Q: The target is a bacterial helix-turn-helix domain-containing protein: MTERKIALSIEEAADYTGIGRNTLRKLVEWRKLPVLKVGRKVLIKTDILEKFMEANEGRDLRDKGNVKAVTRNVAT

The starting antibody Fv is: VH: QVQLVQSGAEVKKPGASVKVSCKASGYTFTFYLMHWVRQAPGQGLEWMGRIIPSDGDTKYAPRLQDRVTMTRDTSTSTVYMELSSLRSEDTAVYYCARMAFFTLDYWGQGTTVTVSS VL: DVVMTQSPLSLPVTLGQPASISCKSSQSLSEGFSGFGLNWFQQRPGQSPRRLIYWASRRASGVPDRFSGSGSGTDFTLKISRVEAEDVGVYYCMQNRPGLVTFGQGTRLEIK

Predicted starting complex, target first:
Amino acid sequence: MTERKIALSIEEAADYTGIGRNTLRKLVEWRKLPVLKVGRKVLIKTDILEKFMEANEGRDLRDKGNVKAVTRNVAT
Amino acid sequence: QVQLVQSGAEVKKPGASVKVSCKASGYTFTFYLMHWVRQAPGQGLEWMGRIIPSDGDTKYAPRLQDRVTMTRDTSTSTVYMELSSLRSEDTAVYYCARMAFFTLDYWGQGTTVTVSS
Amino acid sequence: DVVMTQSPLSLPVTLGQPASISCKSSQSLSEGFSGFGLNWFQQRPGQSPRRLIYWASRRASGVPDRFSGSGSGTDFTLKISRVEAEDVGVYYCMQNRPGLVTFGQGTRLEIK
Repeated sequence: MTERKIALSIEEAADYTGIGRNTLRKLVEWRKLPVLKVGRKVLIKTDILEKFMEANEGRDLRDKGNVKAVTRNVAT
Repeated sequence: QVQLVQSGAEVKKPGASVKVSCKASGYTFTFYLMHWVRQAPGQGLEWMGRIIPSDGDTKYAPRLQDRVTMTRDTSTSTVYMELSSLRSEDTAVYYCARMAFFTLDYWGQGTTVTVSS
Repeated sequence: DVVMTQSPLSLPVTLGQPASISCKSSQSLSEGFSGFGLNWFQQRPGQSPRRLIYWASRRASGVPDRFSGSGSGTDFTLKISRVEAEDVGVYYCMQNRPGLVTFGQGTRLEIK
């Protein structure tokens, strides 16, 4: 059986990645991080965060244009 | 070049408080979390807590949560750690360390706090 | 709380010989994660800790390739292929799953 993936709140994602909450909210607003919406909660899966950090290590996150987006799937 | 520069050594009596500063430079201060870690003489590393500089949100180790306060000043890119009701067991080197990319990638030089009667 | 247990706590090694340090977590670090929250730090005598390995197996900039990290789940290993005099110090593993950061007890590496 495949292990269940963990989905993190913005606050938990900040603790995990070290990226501040306001910066994470900006990345979501810029559509660089896909999210799950469960009711009013915004959650980010751990594999998405790990892919984002791997793709963006060393990049300046201030500039929207420098930040590589992580896509869940390419739509069919 | 990321740098974390801490305030100087302190000698305190039991029951007093100490406030250690950590000034960050070489990166956007509000983007990344700051952690505090201490080390008693001859002992290992003990996590004390962390602060999110952009909004001041804090989380503390349960053993210390009633005595530790972390604050920041975004205009000077500085975080502070205050430990109250000091005991001799609080004698340690206190480090600030930046959390980025899942790791504590840069550490301050350490601040020695000695608590003696 | 995730408890990190290192072994051995004291590691005397002959120069030029390999060394291996174990770190075991009380909970799987791979359940829902790729091990990115598992780190190794080196603290030389009289110095601040420095990042050695992050994401379980990636060497930090400036770390010699004789250092390697591996493992998953609850079992992680730091290896030094050929110990040099400059490697003397204490080595710590650390986990950073959301919640609390915890360190192993440290392994003191000495040249015998």

A: Every structure and outcome here reflects a model's prediction of the interface rather than a measurement.

Q: With each chain numbered sequentially, heavy and light residues prefixed H: and L:, and target residues left bare, what does H:F31T do?

A: H:F31, in CDR-H1, rests against L61 and R62 and shares a backbone hydrogen bond with G20. Predicted binding is much stronger with threonine, so this mutant becomes the parent. The G20 bond stays, the packing goes, and H:K59 gains a salt bridge to E11. The phenyl ring may fit poorly here, though the contacts hardly explain so large a gain.

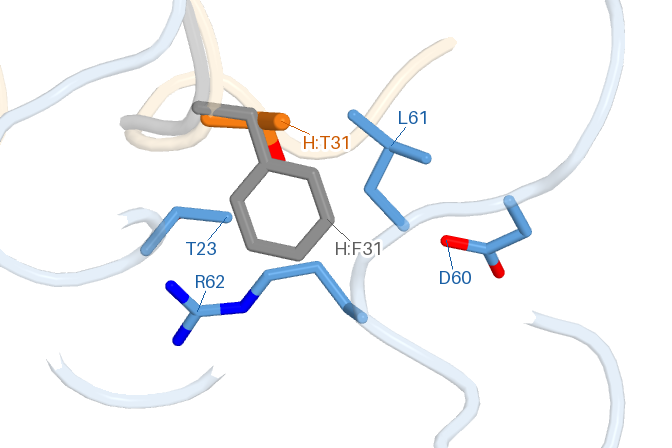
H:F31T near L61 and R62, with the old side chain gray, the new one orange and target residues blue. Throughout, dashed lines are the polar contacts of just the one model drawn; the description keeps to bonds found in a majority of the models.

Q: What about H:S54N with L:Y54H?

A: H:S54, in CDR-H2, touches N22, while framework residue L:Y54 hydrogen-bonds to E57. The pair is predicted to be neutral and is not kept. Asparagine still meets N22, but histidine lets go of E57, suggesting that bond is dispensable.

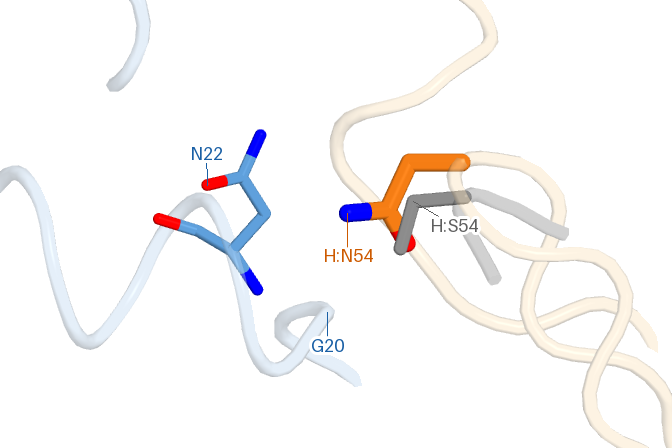
H:S54N beside G20 and N22.

Q: And H:S54D with H:D57H?

A: The serine contacts N22, and H:D57 forms a salt bridge with R21 but lies near the like-charged E11. Computed binding goes up, and both mutations join the parent. H:D54 hydrogen-bonds to the N22 backbone, while H:H57 touches R21 without the bridge. The new bond, reduced repulsion or both may be responsible.

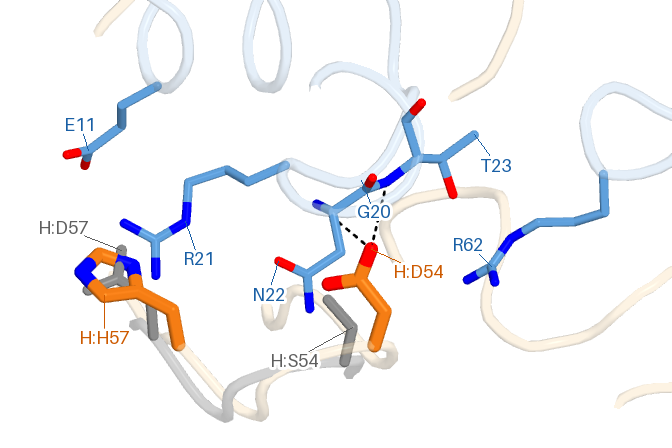
H:S54D and H:D57H with E11, R21 and N22.

Q: How do H:T30W, H:L33F and H:D55G fare?

A: H:T30 hydrogen-bonds to R62, H:L33 sits against A14 and G18, and H:D55 pairs with R21. This mutant is predicted to bind far worse. Tryptophan only grazes T23, phenylalanine spreads onto D15, I19 and G20, and glycine loses R21. Lost polar bonds and crowding are plausible causes.

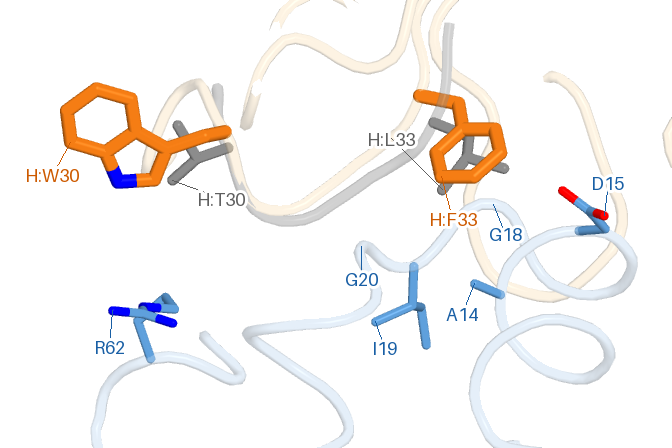
H:L33F and H:T30W with A14, G18 and R62.

Q: What happens with L:P98K?

A: L:P98, in CDR-L3, contacts L8, E12 and Y16. Predicted binding is about the same. Lysine merely brushes D15, but L:W55 picks up Y16, perhaps compensating.

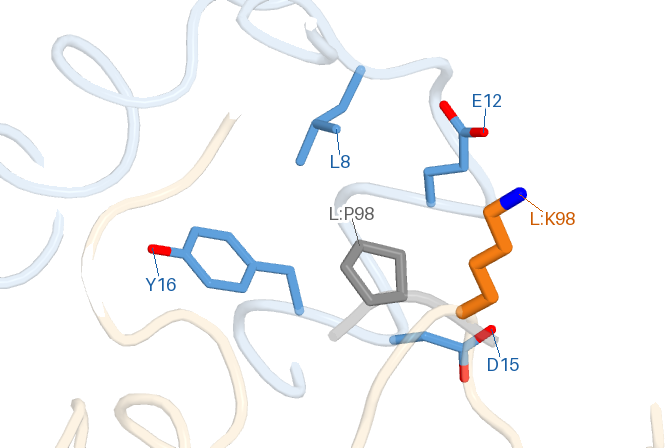
L:P98K near L8, E12, D15 and Y16.

Q: What of H:T30Y, H:L33W and H:F101R?

A: H:T30 bonds to R62 and H:L33 meets A14 and G18; H:F101, in CDR-H3, holds the T17 backbone and lies against M53 and E57. The combination is predicted to be strongly deleterious. No reliable bound arrangement emerges, so crowding by tryptophan or a misplaced arginine charge is only conjecture.

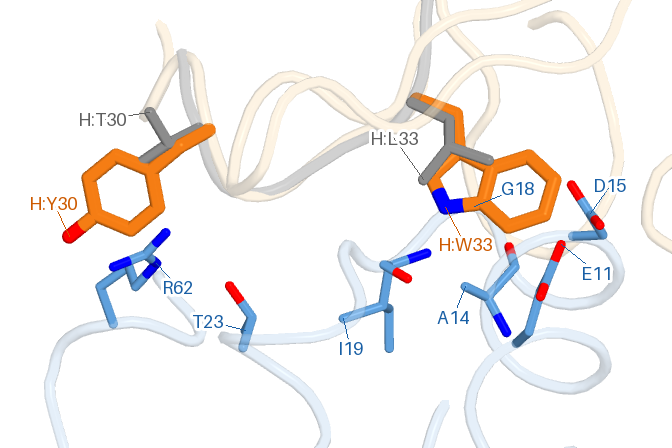
H:L33W and H:T30Y laid onto the parent's pose, near A14, G18 and R62.

Q: And H:T30Y with H:T31H and H:F102L?

A: The threonines bond to R62 and G20, respectively, and H:F102 contacts Y16, T17, E50 and M53. Computed binding hardly moves. Tyrosine loses R62, while histidine reaches T23, L61 and R62. Leucine retains Y16, M53 and a backbone bond to T17, so a smaller hydrophobic residue seems adequate.

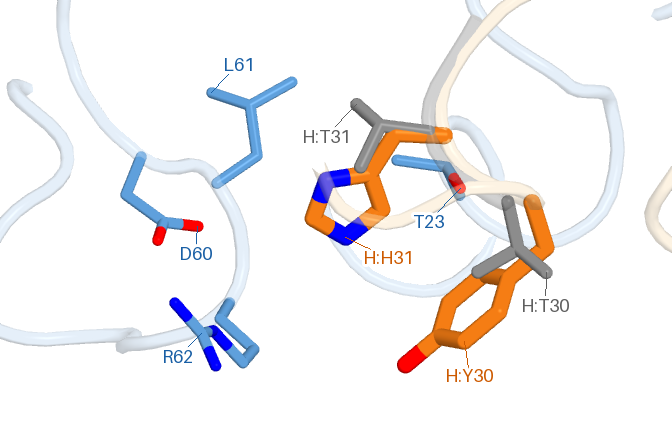
H:T31H and H:T30Y near T23, L61 and R62.

Q: How about H:T31I, H:F102P and L:P98G?

A: H:T31 bonds to G20, H:F102 to T17, and L:P98 touches L8, E12 and Y16. These mutations are predicted to impair binding severely. Isoleucine adds contact with D60, L61 and R62, but proline and glycine both disengage. Proline lacks a backbone NH, which could explain the missing T17 bond.

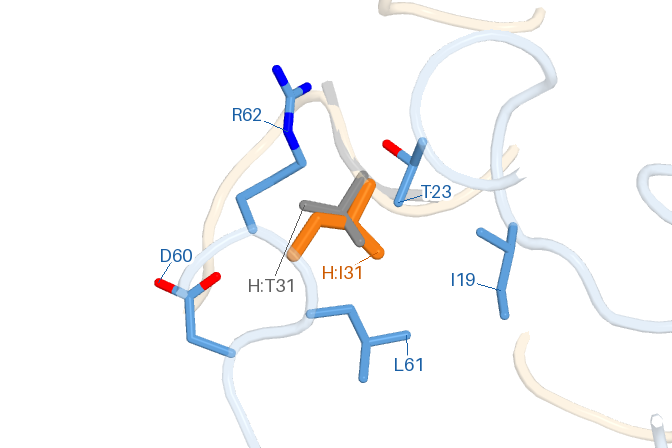
H:T31I beside D60, L61 and R62.

Q: What does H:T28I do?

A: H:T28 leans on R62. The change is predicted to be neutral. Isoleucine makes the same contact, so the hydroxyl appears unnecessary.

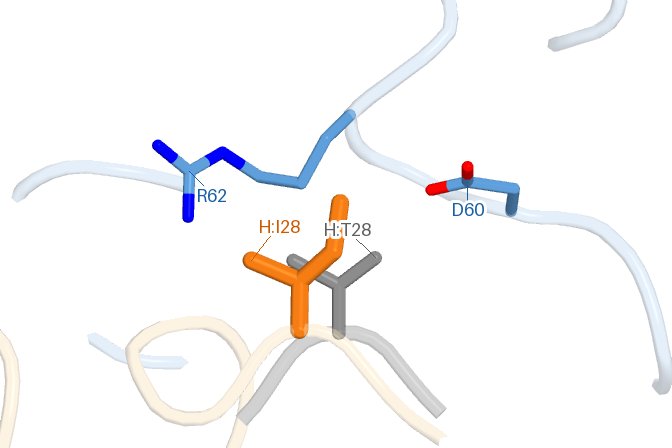
H:T28I near D60 and R62.

Q: And H:T31S, H:T103I and L:G37A together?

A: H:T31 bonds to G20, H:T103 has no stable target contact, and L:G37 skims Y16. Predicted binding is weaker. The replacements behave just as the old residues do, leaving the decline unexplained by their contacts.

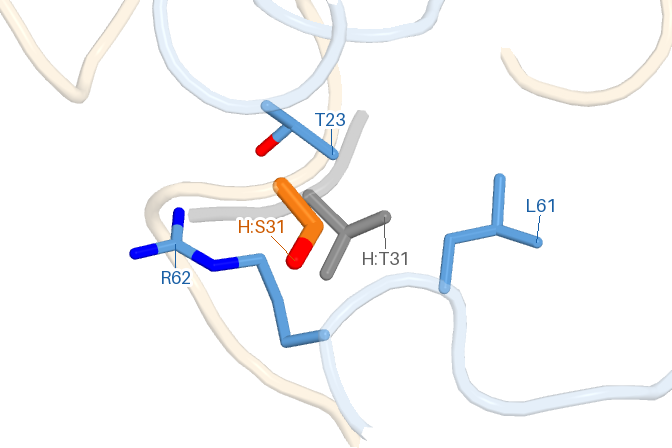
H:T31S with T23, L61 and R62.

Q: What about H:F102Y?

A: The phenylalanine lies among Y16, T17, E50 and M53. The mutant is predicted to bind about as well as the parent. Tyrosine keeps all but E50, apparently preserving the packing that matters.

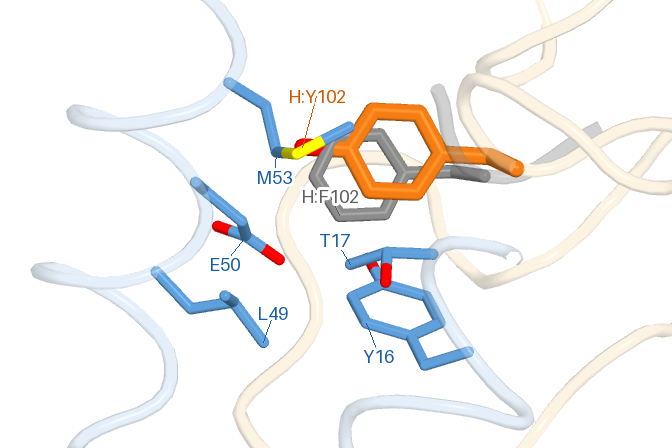
H:F102Y among Y16, T17, E50 and M53.

Q: And L:E31Q?

A: L:E31, in CDR-L1, only brushes E3, R4 and K5. Computed binding stays level. Glutamine just grazes R4, suggesting the charge matters little at this edge.

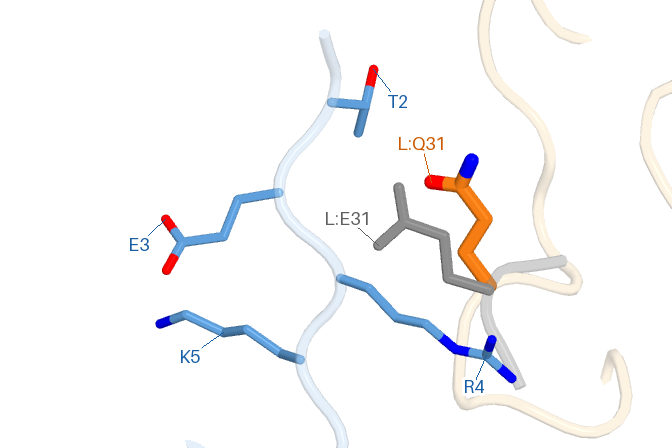
L:E31Q near E3, R4 and K5.

Q: How do H:H57D, L:R97L and L:P98Q fare?

A: H:H57 touches R21, L:R97 has no lasting target contact, and L:P98 meets L8, E12 and Y16. The set is predicted to improve binding, making this mutant the parent. Aspartate restores the R21 salt bridge, and leucine settles against Y16 while glutamine makes no firm contact. Charge pairing and hydrophobic cover for Y16 may both help, but their shares cannot be separated.

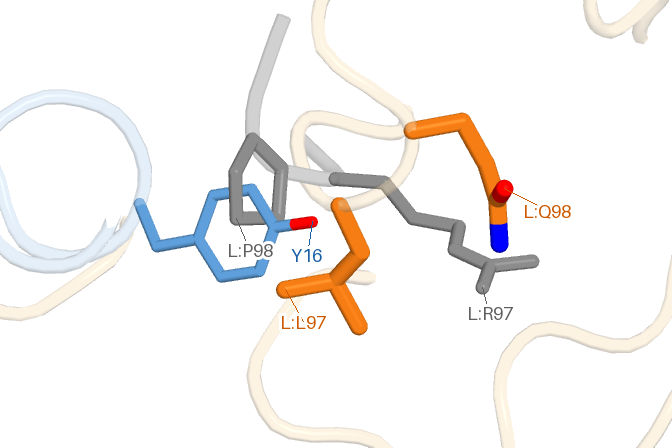
L:P98Q and L:R97L beside Y16, with the old binder laid onto the new pose.

Q: What happens with H:L33F and H:F101H?

A: H:L33 contacts G18, and H:F101 nestles against M53, N56, E57 and L61. Computed binding goes down. Both positions keep their backbone bonds, and H:F33 again spreads over neighboring residues, but histidine's packing shrinks to M53. Crowding at H:33 or poorer hydrophobic contact at H:101 could account for it.

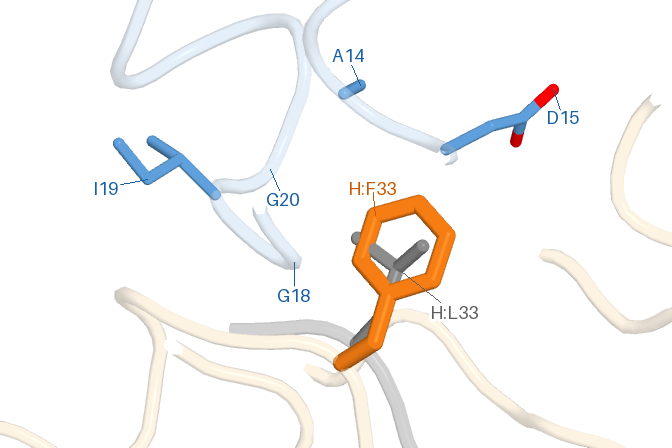
H:L33F with A14, D15, G18, I19 and G20.

Q: What of H:D55I, H:D57Y and L:F36E?

A: Both aspartates form salt bridges with R21, and L:F36 covers E50, M53 and E54. Predicted binding is far weaker. Isoleucine touches R21 and tyrosine hydrogen-bonds to it, but neither offers a charge. Glutamate loses contact, possibly repelled by that acidic helix, so either site may contribute.

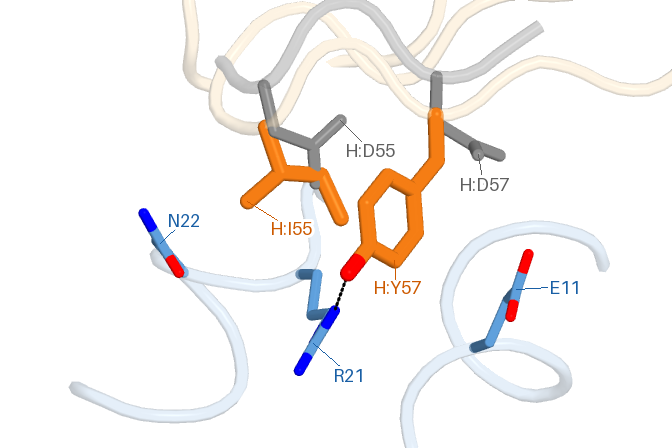
H:D57Y and H:D55I near E11, R21 and N22.

Q: What does H:T31I do alone?

A: H:T31 makes its backbone bond with G20. The mutation is predicted to be neutral. Isoleucine keeps the bond and gains L61 and R62, while H:F101 loses L61, perhaps an even trade.

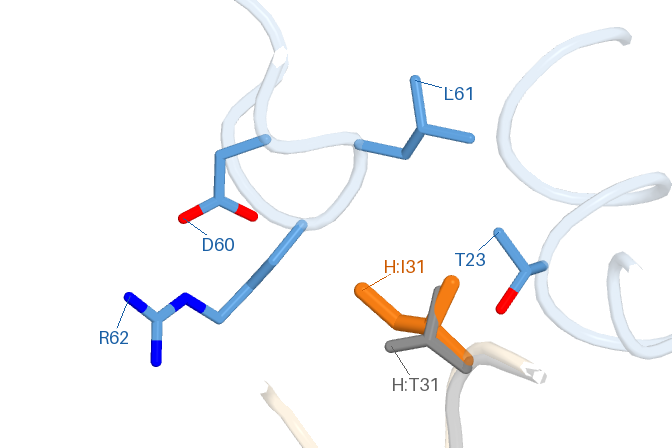
H:T31I near T23, L61 and R62.

Q: And H:T31I with H:F102P?

A: H:T31 bonds to G20; H:F102 bonds to T17 and presses against Y16 and M53. Computed binding falls sharply, and no dependable pose is found. Since H:T31I alone is neutral, proline is the likely cause, presumably by disrupting the loop's backbone bonding and packing.

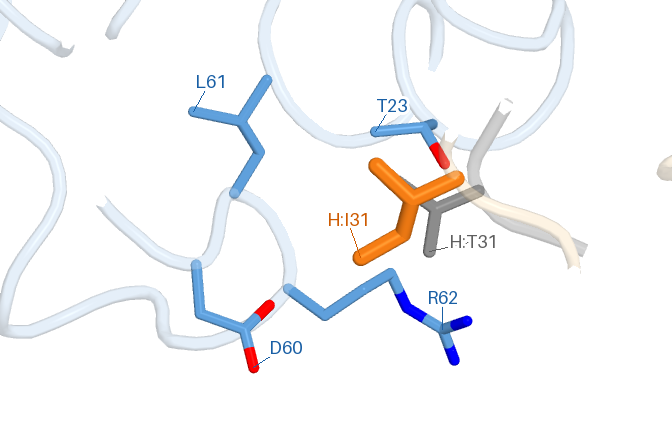
H:T31I with T23, D60, L61 and R62.

Q: How about L:G32F with L:L38F?

A: The L:G32 backbone hydrogen-bonds to T46, and L:L38 has no regular target contact. Predicted binding is essentially unchanged. The T46 bond persists, probably because it needs no particular side chain, and L:F38 stays off the target.

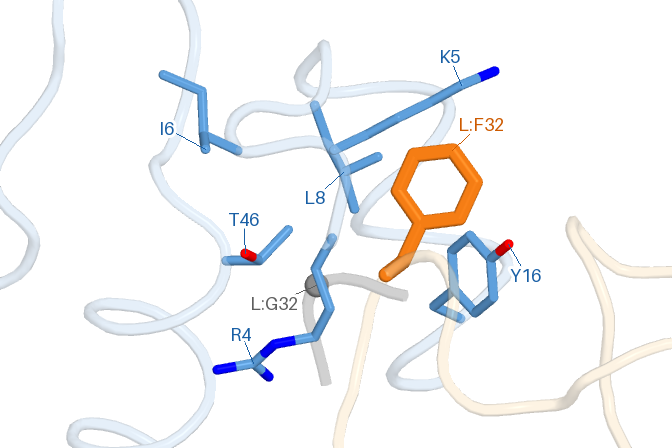
L:G32F near I6, L8, Y16 and T46.

Q: Which design comes out best overall?

A: The one carrying H:F31T, H:S54D, L:R97L and L:P98Q, with H:57 back at its original aspartate. It is predicted to bind far better than the start.

Its sequence is: VH: QVQLVQSGAEVKKPGASVKVSCKASGYTFTTYLMHWVRQAPGQGLEWMGRIIPDDGDTKYAPRLQDRVTMTRDTSTSTVYMELSSLRSEDTAVYYCARMAFFTLDYWGQGTTVTVSS VL: DVVMTQSPLSLPVTLGQPASISCKSSQSLSEGFSGFGLNWFQQRPGQSPRRLIYWASRRASGVPDRFSGSGSGTDFTLKISRVEAEDVGVYYCMQNLQGLVTFGQGTRLEIK

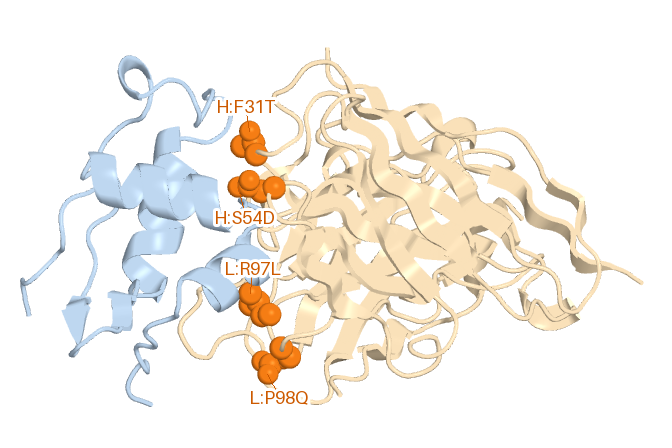
The final complex, with the target pale blue, the binder pale orange and side chains that differ from the start as orange spheres.

Q: What does this target want from a binder?

A: The predictions favor backbone hydrogen bonds from H:31, H:33, H:101 and H:102 to the target's T17 to G20 stretch, surrounded by hydrophobic packing. Threonine or isoleucine suits H:31, leucine H:33 and phenylalanine H:101. H:102 accepts phenylalanine, tyrosine and apparently leucine against Y16 and M53. Aspartates at H:55 and H:57 complement R21, and H:D54 bonds to N22. The light chain supplies L:F36 over M53 and L:L97 against Y16.

They disfavor phenylalanine at H:31 and proline at H:102. Aromatics at H:33, polar or charged residues at H:101, an acid at L:36 and loss of the H:55 charge also look unfavorable, though that evidence comes only from combined mutations.